Student: An isoleucine on a helix of this bacterial HIT domain-containing protein sits amid the nanobody's binding loops. What suits the surface around it?

Target: MKDCIFCRIIKGEIPKQFDFESDVLVVFPDINPSADIHLLIVPKQHIEAIESIEKEHARLLFEVYQTVSSLVAKNNLKDNFYRVVVNGGKAQHVPHLHFHLLGGQWKKMV

Starting nanobody: QVQLQESGGGLVQAGGSLRLSCAASGSDYPIYSWGWYRQAPGKQREFVAISYGGSDFVAGSVKGRFTISRDNAKNTVYLQMNSLEPEDTAVYYCNVLTRRGSYWGQGTQVTVSA

Computed backbone of the complex, before any changes:
Amino acid sequence: MKDCIFCRIIKGEIPKQFDFESDVLVVFPDINPSADIHLLIVPKQHIEAIESIEKEHARLLFEVYQTVSSLVAKNNLKDNFYRVVVNGGKAQHVPHLHFHLLGGQWKKMV
Amino acid sequence: QVQLQESGGGLVQAGGSLRLSCAASGSDYPIYSWGWYRQAPGKQREFVAISYGGSDFVAGSVKGRFTISRDNAKNTVYLQMNSLEPEDTAVYYCNVLTRRGSYWGQGTQVTVSA
């Protein structure tokens, strides 16, 4: 079993208030935001990276992008700028698959 | 493998201060998270403080009294504990995370007398 900071947050070992939570994912702000809106969308299942995705994760991925759609609406990003980013390889700092929603003005690339 | 050397524990009177240190060595991968946890007798290990992503976060029960800090040149994390109370008595554990895994120190005893 892998032990990572996102797994600890999901298990409640590190207290965190979520902007959204479902049976399969959580959403919370990045601790060091790179844009006016910087939310992390994190699967509850520990999947190490994008290349670890299998057929069984199809429903999870659909829910990730449905959640992005809802967050875009909630944060009034439809008529503004936003990106959805997945970092891989050396760009991935936490070894737990997560998706960045970045909106508004960017300060730096993630 | 990462090796962690904790120090700075001991006996202190209520209201006093201690500074814990944890030095890391032997890591082939960058440490992305530095943390402190504690375990009192008969209780589960609980979160105290973490330094991650350029930001620090402490548990609500110690907010305003404990501060986490790092010295990257020494590969060391610190926990400054002020205004100590008997309820802070526990074994304090350093934890670090790399992309390879989680590594724990052996723990250092902090005892706060009334």
């Amino acid at each position: 079993m892998k032990d990572c900071i996102f797994c600890r947050i999901i298990k409640g070992e590190i207290p965190k208030q979520f902007d959204f939570e479902s049976d399969v994912l959580v959403v919370f702000p990045d601790i060091n935001p790179s844009a006016d809106i910087h939310l992390l969308i994190v699967p509850k299942q520990h999947i190490e990276a994008i290349e670890s995705i299998e057929k069984e994760h199809a429903r999870l991925l659909f829910e990730v992008y449905q959640t992005v759609s809802s967050l875009v609406a909630k944060n009034n990003l439809k008529d503004n700028f936003y990106r959805v980013v997945v970092n891989g390889g050396k760009a991935q700092h936490v070894p737990h698959l997560h998706f960045h929603l970045l909106g508004g003005q960017w300060k730096k690339m993630v | 493998q990462v090796q962690l050397q904790e120090s700075g524990g001991g006996l202190v009177q209520a209201g006093g201060s201690l500074r814990l240190s944890c030095a890391a060595s032997g890591s082939d991968y960058p440490i992305y998270s530095w943390g402190w946890y504690r375990q009192a007798p008969g209780k589960q290990r609980e979160f105290v403080a973490i330094s991650y992503g350029g930001s620090d976060f402490v548990a609500g029960s110690v907010k305003g009294r404990f501060t986490i800090s790092r010295d990257n040149a020494k590969n060391t994390v610190y926990l400054q504990m002020n205004s100590l109370e008997p309820e802070d008595t526990a074994v304090y554990y350093c934890n670090v995370l790399t992309r390879r895994g989680s590594y724990w120190g052996q723990g250092t005893q902090v005892t706060v007398s009334a």

Tutor: Every structure and binding effect here is computed by a structure predictor, not measured. Numbering runs sequentially along each chain, without an antibody scheme. Each variant is compared with the reference, the best design so far.

Student: What about tryptophan in place of Tyr32 in CDR1 and arginine in place of Tyr52 in CDR2?

Tutor: Both tyrosines touch target Ile5 and Val94; Tyr32 also meets target Pro95, and Tyr52 target Ile31. The variant is a poorer predicted binder, with no reliable placement. Extra bulk or a charge may disturb this nonpolar patch.

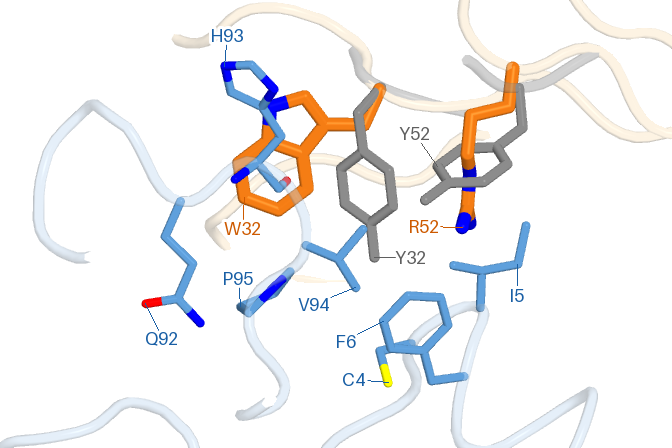
Substitutions at 32 and 52, overlaid on the reference pose near target Ile5, Val94 and Pro95, with old side chains gray, new ones orange and the target blue. Only one of the repeated predictions is pictured each time, with dashes for its possible hydrogen bonds; the description keeps to bonds found in a majority of the models.

Student: Proline in place of Gly53 and leucine in place of Phe57, both in CDR2?

Tutor: Gly53 grazes target Ile31 and Asn32, while Phe57 rests against target Ile14. The pair is predicted to be neutral and is not kept. Proline gains target His93, but leucine only brushes Ile14 and Pro15, so the effects may cancel.

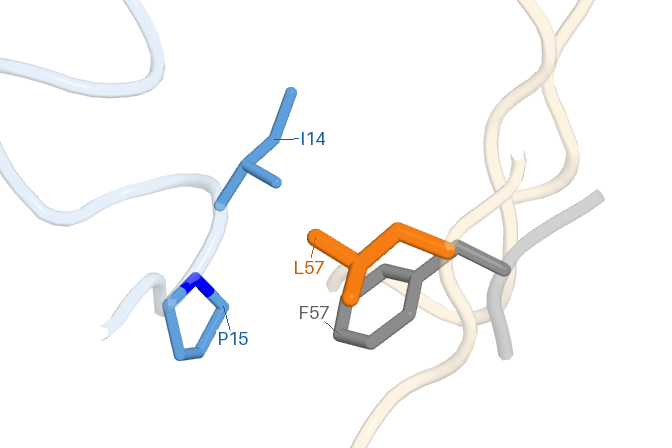
Leucine in place of Phe57, beside target Ile14 and Pro15.

Student: Threonine in place of Tyr52, with tyrosine in place of Ser55?

Tutor: Tyr52 covers target Ile5, Ile31 and Val94, and Ser55 hydrogen-bonds to the Ile31 backbone. Predicted affinity falls, and the pose becomes uncertain. Threonine may cover too little, or the new ring may crowd Ile31.

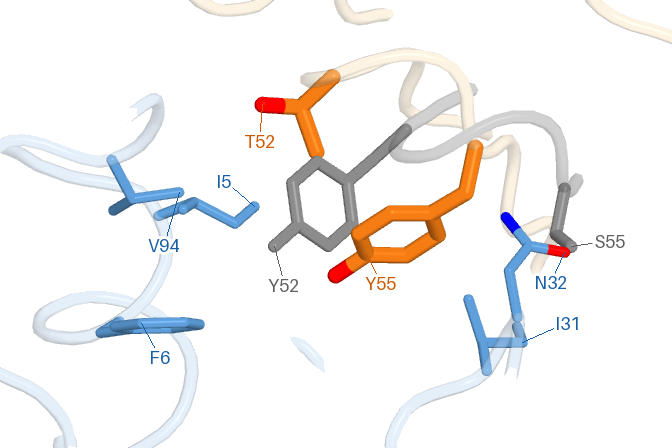
Substitutions at 52 and 55, near target Ile5, Ile31 and Val94.

Student: In CDR3, leucine in place of Asn95 and phenylalanine in place of Arg99?

Tutor: Asn95 hydrogen-bonds to target Arg8, and Arg99 lies against target Pro95. This is a predicted loss. Two polar side chains disappear, but without a dependable pose the cause is unclear.

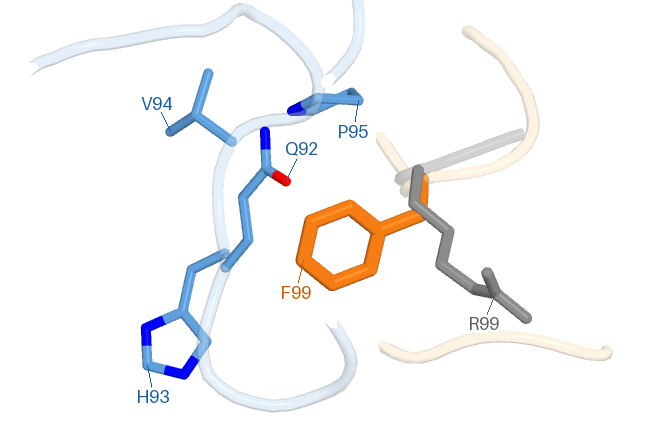
Phenylalanine in place of Arg99, overlaid on the reference pose near target Gln92 and Pro95.

Student: Glutamate in place of Tyr32 alone?

Tutor: That removes the ring touching target Ile5, Val94 and Pro95, and is predicted to impair binding. No clear pose emerges; a carboxylate probably fits badly among those nonpolar groups.

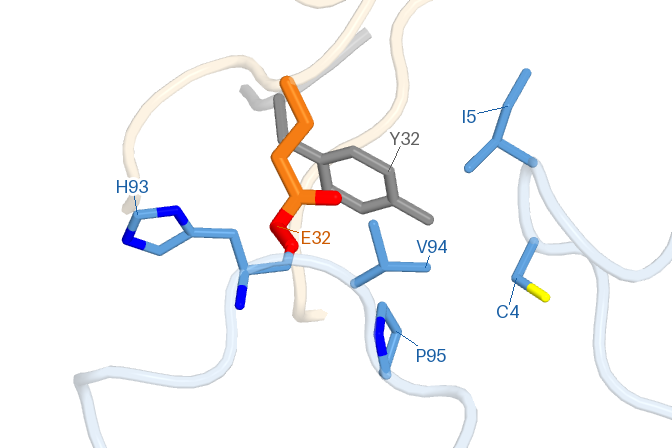
Glutamate in place of Tyr32, near target Ile5, Val94 and Pro95.

Student: Serine in place of Pro30, in CDR1?

Tutor: Pro30 has no consistent contact with the target. The variant is a predicted gain and becomes the reference. Serine makes no steady contact either, but Tyr32 now hydrogen-bonds to the backbone of target Ile5, Ile50 reaches target Ile14, and Leu97 target Asp3. Removing proline's constraint may let the loop settle.

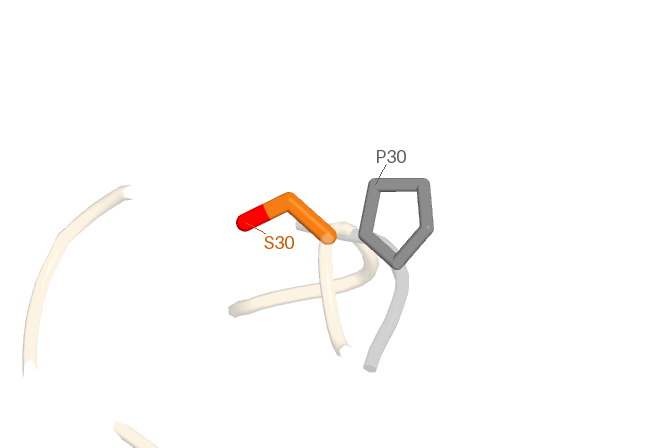
Serine in place of Pro30, with no target residue close enough to draw.

Student: Aspartate in place of Tyr32, with serine in place of Gly53?

Tutor: Tyr32 holds target Ile5, Val94 and Pro95, and the Gly53 backbone now bonds to target Asn32. Predicted affinity falls sharply, leaving no trustworthy pose. The glutamate result makes the acid a suspect, though serine may contribute.

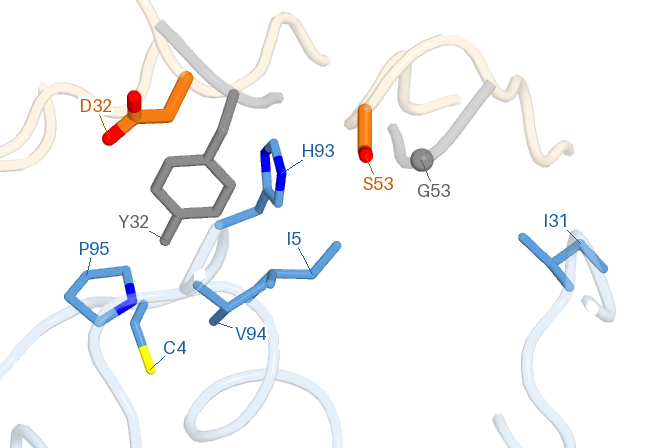
Substitutions at 32 and 53, near target Ile5, Ile31 and Val94.

Student: Arginine in place of Ser33 and asparagine in place of Arg99?

Tutor: Ser33, in CDR1, skims target Ile5; Arg99 bonds to the backbone of target Gln92. The predicted loss is large, and placement is uncertain. Arginine may crowd Ile5, or asparagine may fall short of Gln92.

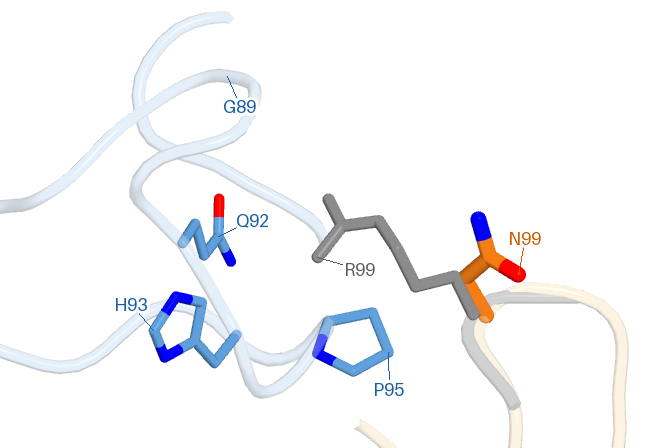
Asparagine in place of Arg99, overlaid on the reference pose near target Gln92 and Pro95.

Student: Phenylalanine in place of both Tyr32 and Ile50?

Tutor: Tyr32 bonds to target Ile5, while Ile50, in CDR2, bridges Ile5 and Ile14. This is a much poorer predicted binder, without a settled pose. The missing hydroxyl or the added bulk at 50 could be responsible.

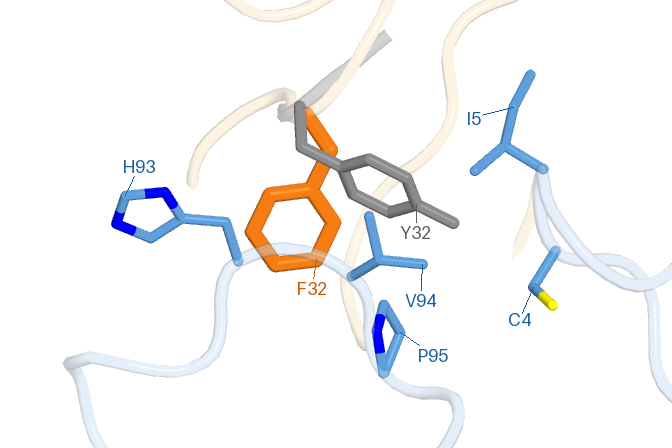
Phenylalanine in place of Tyr32, overlaid on the reference pose near target Ile5, Val94 and Pro95.

Student: Tryptophan in place of Tyr32, by itself?

Tutor: Tyrosine supplies that backbone bond and covers target Ile5, Val94 and Pro95. The substitution is predicted to be strongly deleterious. It cannot be placed reliably, suggesting that aromatic character is insufficient and that tyrosine's size or hydroxyl matters.

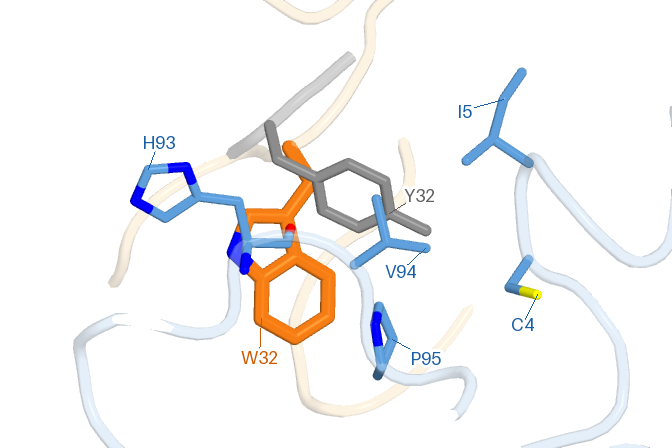
Tryptophan in place of Tyr32, near target Ile5, Val94 and Pro95.

Student: Leucine in place of Ile50 and tyrosine in place of Leu97?

Tutor: Ile50 touches target Ile5 and Ile14; Leu97, in CDR3, touches target Asp3, Cys4, Ile5 and Arg8. A large predicted loss follows, with the pose unresolved. Space around Ile5 may be too tight for altered branching or a ring.

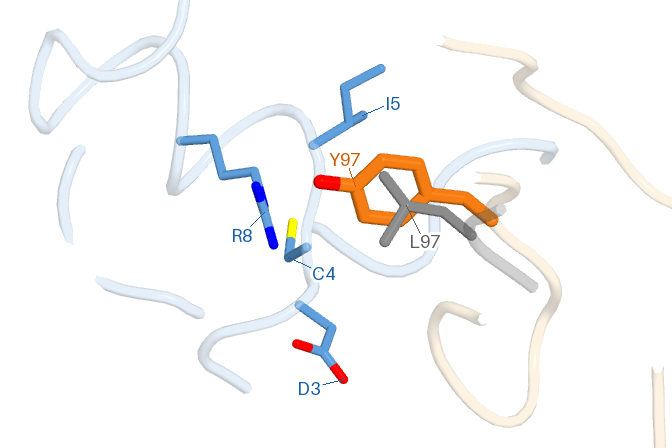
Tyrosine in place of Leu97, near target Asp3, Cys4, Ile5 and Arg8.

Student: Isoleucine in place of Phe57, with methionine in place of Asn95?

Tutor: Phe57 meets target Ile14, and Asn95 bonds to target Arg8. Predicted affinity rises, making this the reference. Isoleucine touches both Ile14 and Pro15, methionine only grazes Arg8, and framework Tyr37 gains a bond to target Glu13. Ser55 loses its bond and Leu97 some contacts. A closer nonpolar fit may outweigh those losses, but neither substitution is isolated.

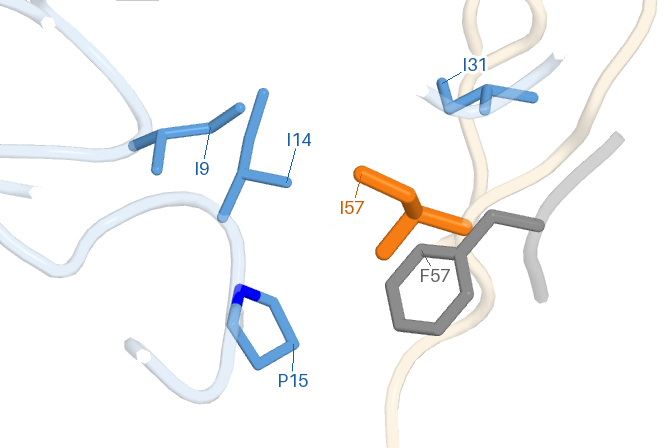
Isoleucine in place of Phe57, near target Ile9, Ile14 and Pro15.

Student: Lysine in place of Arg99?

Tutor: Arg99 bonds to the backbone of target Gln92 and leans on target Pro95. Predicted affinity is essentially unchanged, so arginine stays. Lysine keeps both interactions and adds target His93; either long, positive side chain seems to serve.

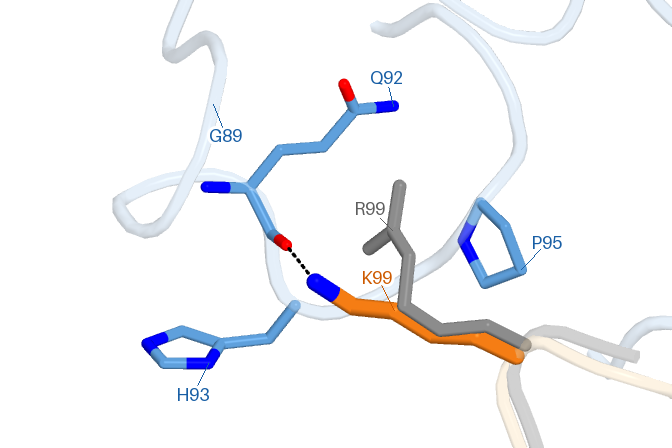
Lysine in place of Arg99, near target Gln92, His93 and Pro95.

Student: Alanine in place of Ile57?

Tutor: Ile57 covers target Ile14 and Pro15. Shortening it is predicted to impair binding severely. Alanine scarcely reaches Ile14 and the pose shifts, so nonpolar bulk here probably helps seat the nanobody.

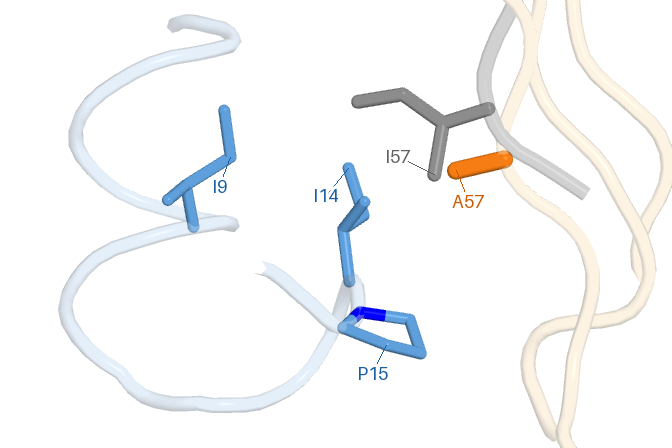
Alanine in place of Ile57, near target Ile9, Ile14 and Pro15.

Student: Asparagine in place of Leu97 and glutamine in place of Arg99?

Tutor: Leu97 now touches target Ile5, and Arg99 holds target Gln92 and Pro95. The variant is a far poorer predicted binder, lacking a credible pose. The amides sacrifice nonpolar surface and a charge, and either could matter.

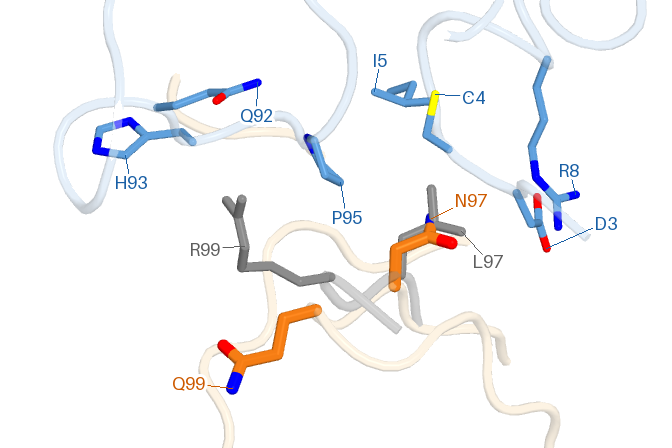
Substitutions at 97 and 99, overlaid on the reference pose near target Ile5, Gln92 and Pro95.

Student: Valine in place of Gly53, with glycine in place of Ser55?

Tutor: Gly53 lightly touches target Asn32, and Ser55 rests on target Ile31. Together they are predicted to improve binding, and both are carried forward. Val53 meets target His93 and bonds through its backbone to Asn32. Gly55 makes only slight contact, but Gly54 gains a backbone bond to Ile31, and Tyr52 contacts target Val94. The turn may fit more closely.

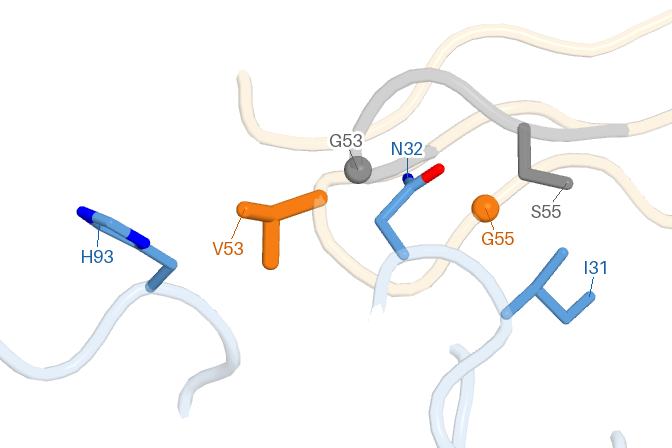
Substitutions at 53 and 55, near target Ile31, Asn32 and His93.

Student: Valine in place of Tyr52 and tryptophan in place of Ile57?

Tutor: Tyr52 lies against target Ile5, Phe6 and Val94, and Ile57 against target Ile14. Predicted affinity falls steeply, and no convincing pose remains. Valine may leave a gap, or tryptophan may overfill its site.

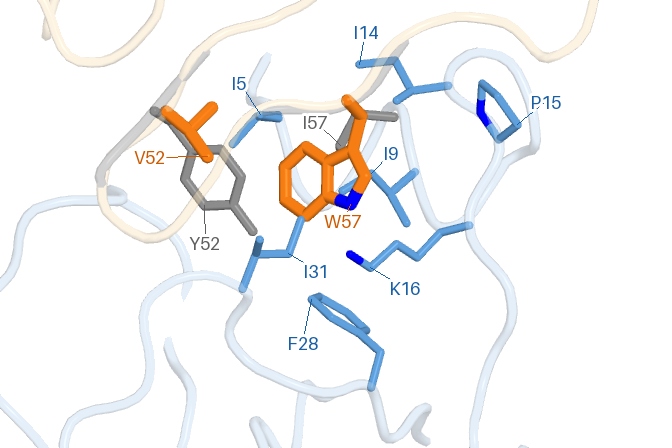
Substitutions at 52 and 57, overlaid on the reference pose near target Ile5, Ile14 and Pro15.

Student: Alanine in place of Val53 and tyrosine in place of Gly54?

Tutor: Val53 contacts target Asn32 and His93; Gly54 bonds backbone to backbone with target Ile31. The pair is predicted to be beneficial and becomes the reference. Alanine retains His93. Tyrosine keeps the backbone bond, nestles among target Phe6, Asp30, Leu40 and Val94, and both touches and hydrogen-bonds to target His98 and His100. Ile57 also reaches target Ile9. Filling a pocket with a ring and a polar tip plausibly explains it, though alanine's share is unknown.

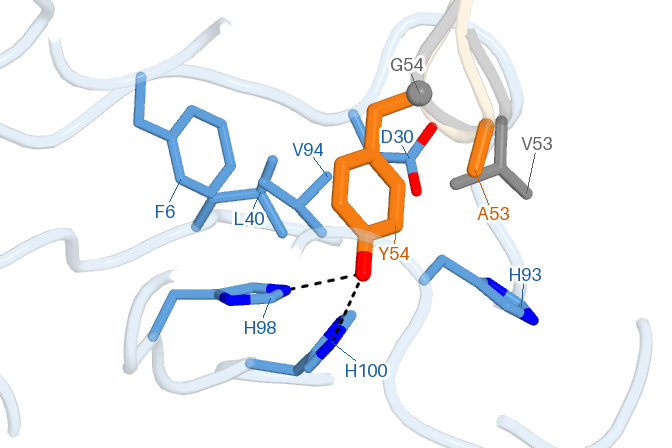
Substitutions at 53 and 54, near target Phe6, Leu40, His93, His98 and His100.

Student: Tyrosine in place of Val58 and asparagine in place of Met95?

Tutor: Val58, in CDR2, has no steady contact, and Met95 brushes target Arg8. Predicted binding holds level, so the reference stands. Asparagine restores the Arg8 bond and Leu97 regains contacts, but Tyr58 only skims target Pro15, which Ile57 loses. These changes may offset each other.

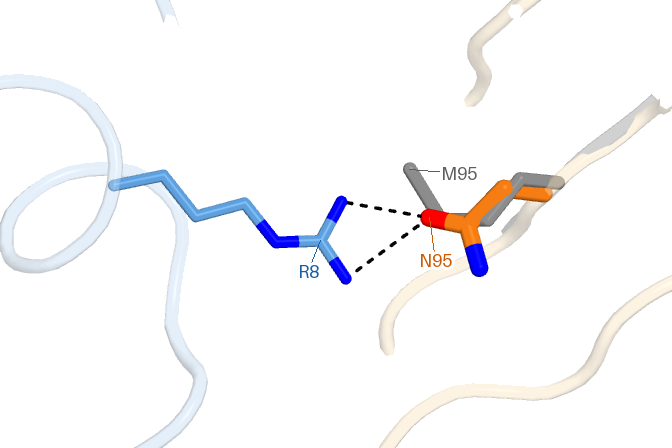
Asparagine in place of Met95, beside target Arg8.

Student: Which design is best overall?

Tutor: The one carrying Ser30, Ala53, Tyr54, Gly55, Ile57 and Met95. It is a far better predicted binder than the start, with a confidently modelled interface.

Final nanobody: QVQLQESGGGLVQAGGSLRLSCAASGSDYSIYSWGWYRQAPGKQREFVAISYAYGDIVAGSVKGRFTISRDNAKNTVYLQMNSLEPEDTAVYYCMVLTRRGSYWGQGTQVTVSA

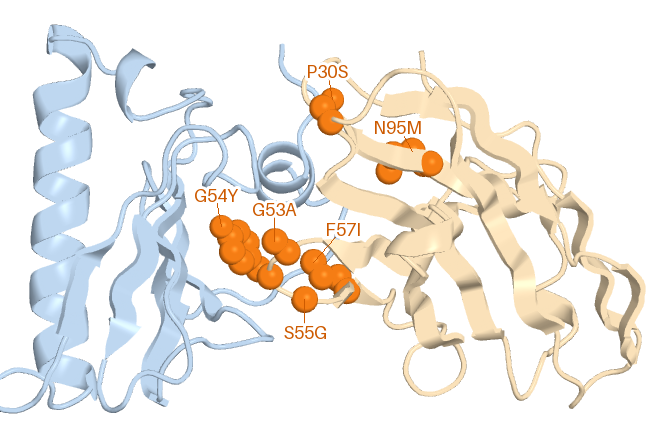
The final complex, with the target pale blue, the binder pale orange and side chains differing from the start as orange spheres.

Student: What does this target want from a binder?

Tutor: The predictions favor enclosing target Ile5 with the binder's Tyr32, Ile50, Tyr52 and Leu97, and placing Tyr54 in the pocket by target His98 and His100. They favor a medium nonpolar side chain at 57 over target Ile14 and Pro15, and arginine or lysine at 99 beside target Pro95. Framework Phe47 adds nonpolar cover, while Tyr37 bonds to target Arg8 and Glu13, and Ser102 to target Asp3. Serine is preferred to proline at 30, and small residues flank Tyr54.

They disfavor acids or tryptophan at 32 and alanine at 57. Replacing Ile50, Tyr52 or Leu97 also looks risky, although that evidence comes only from paired substitutions.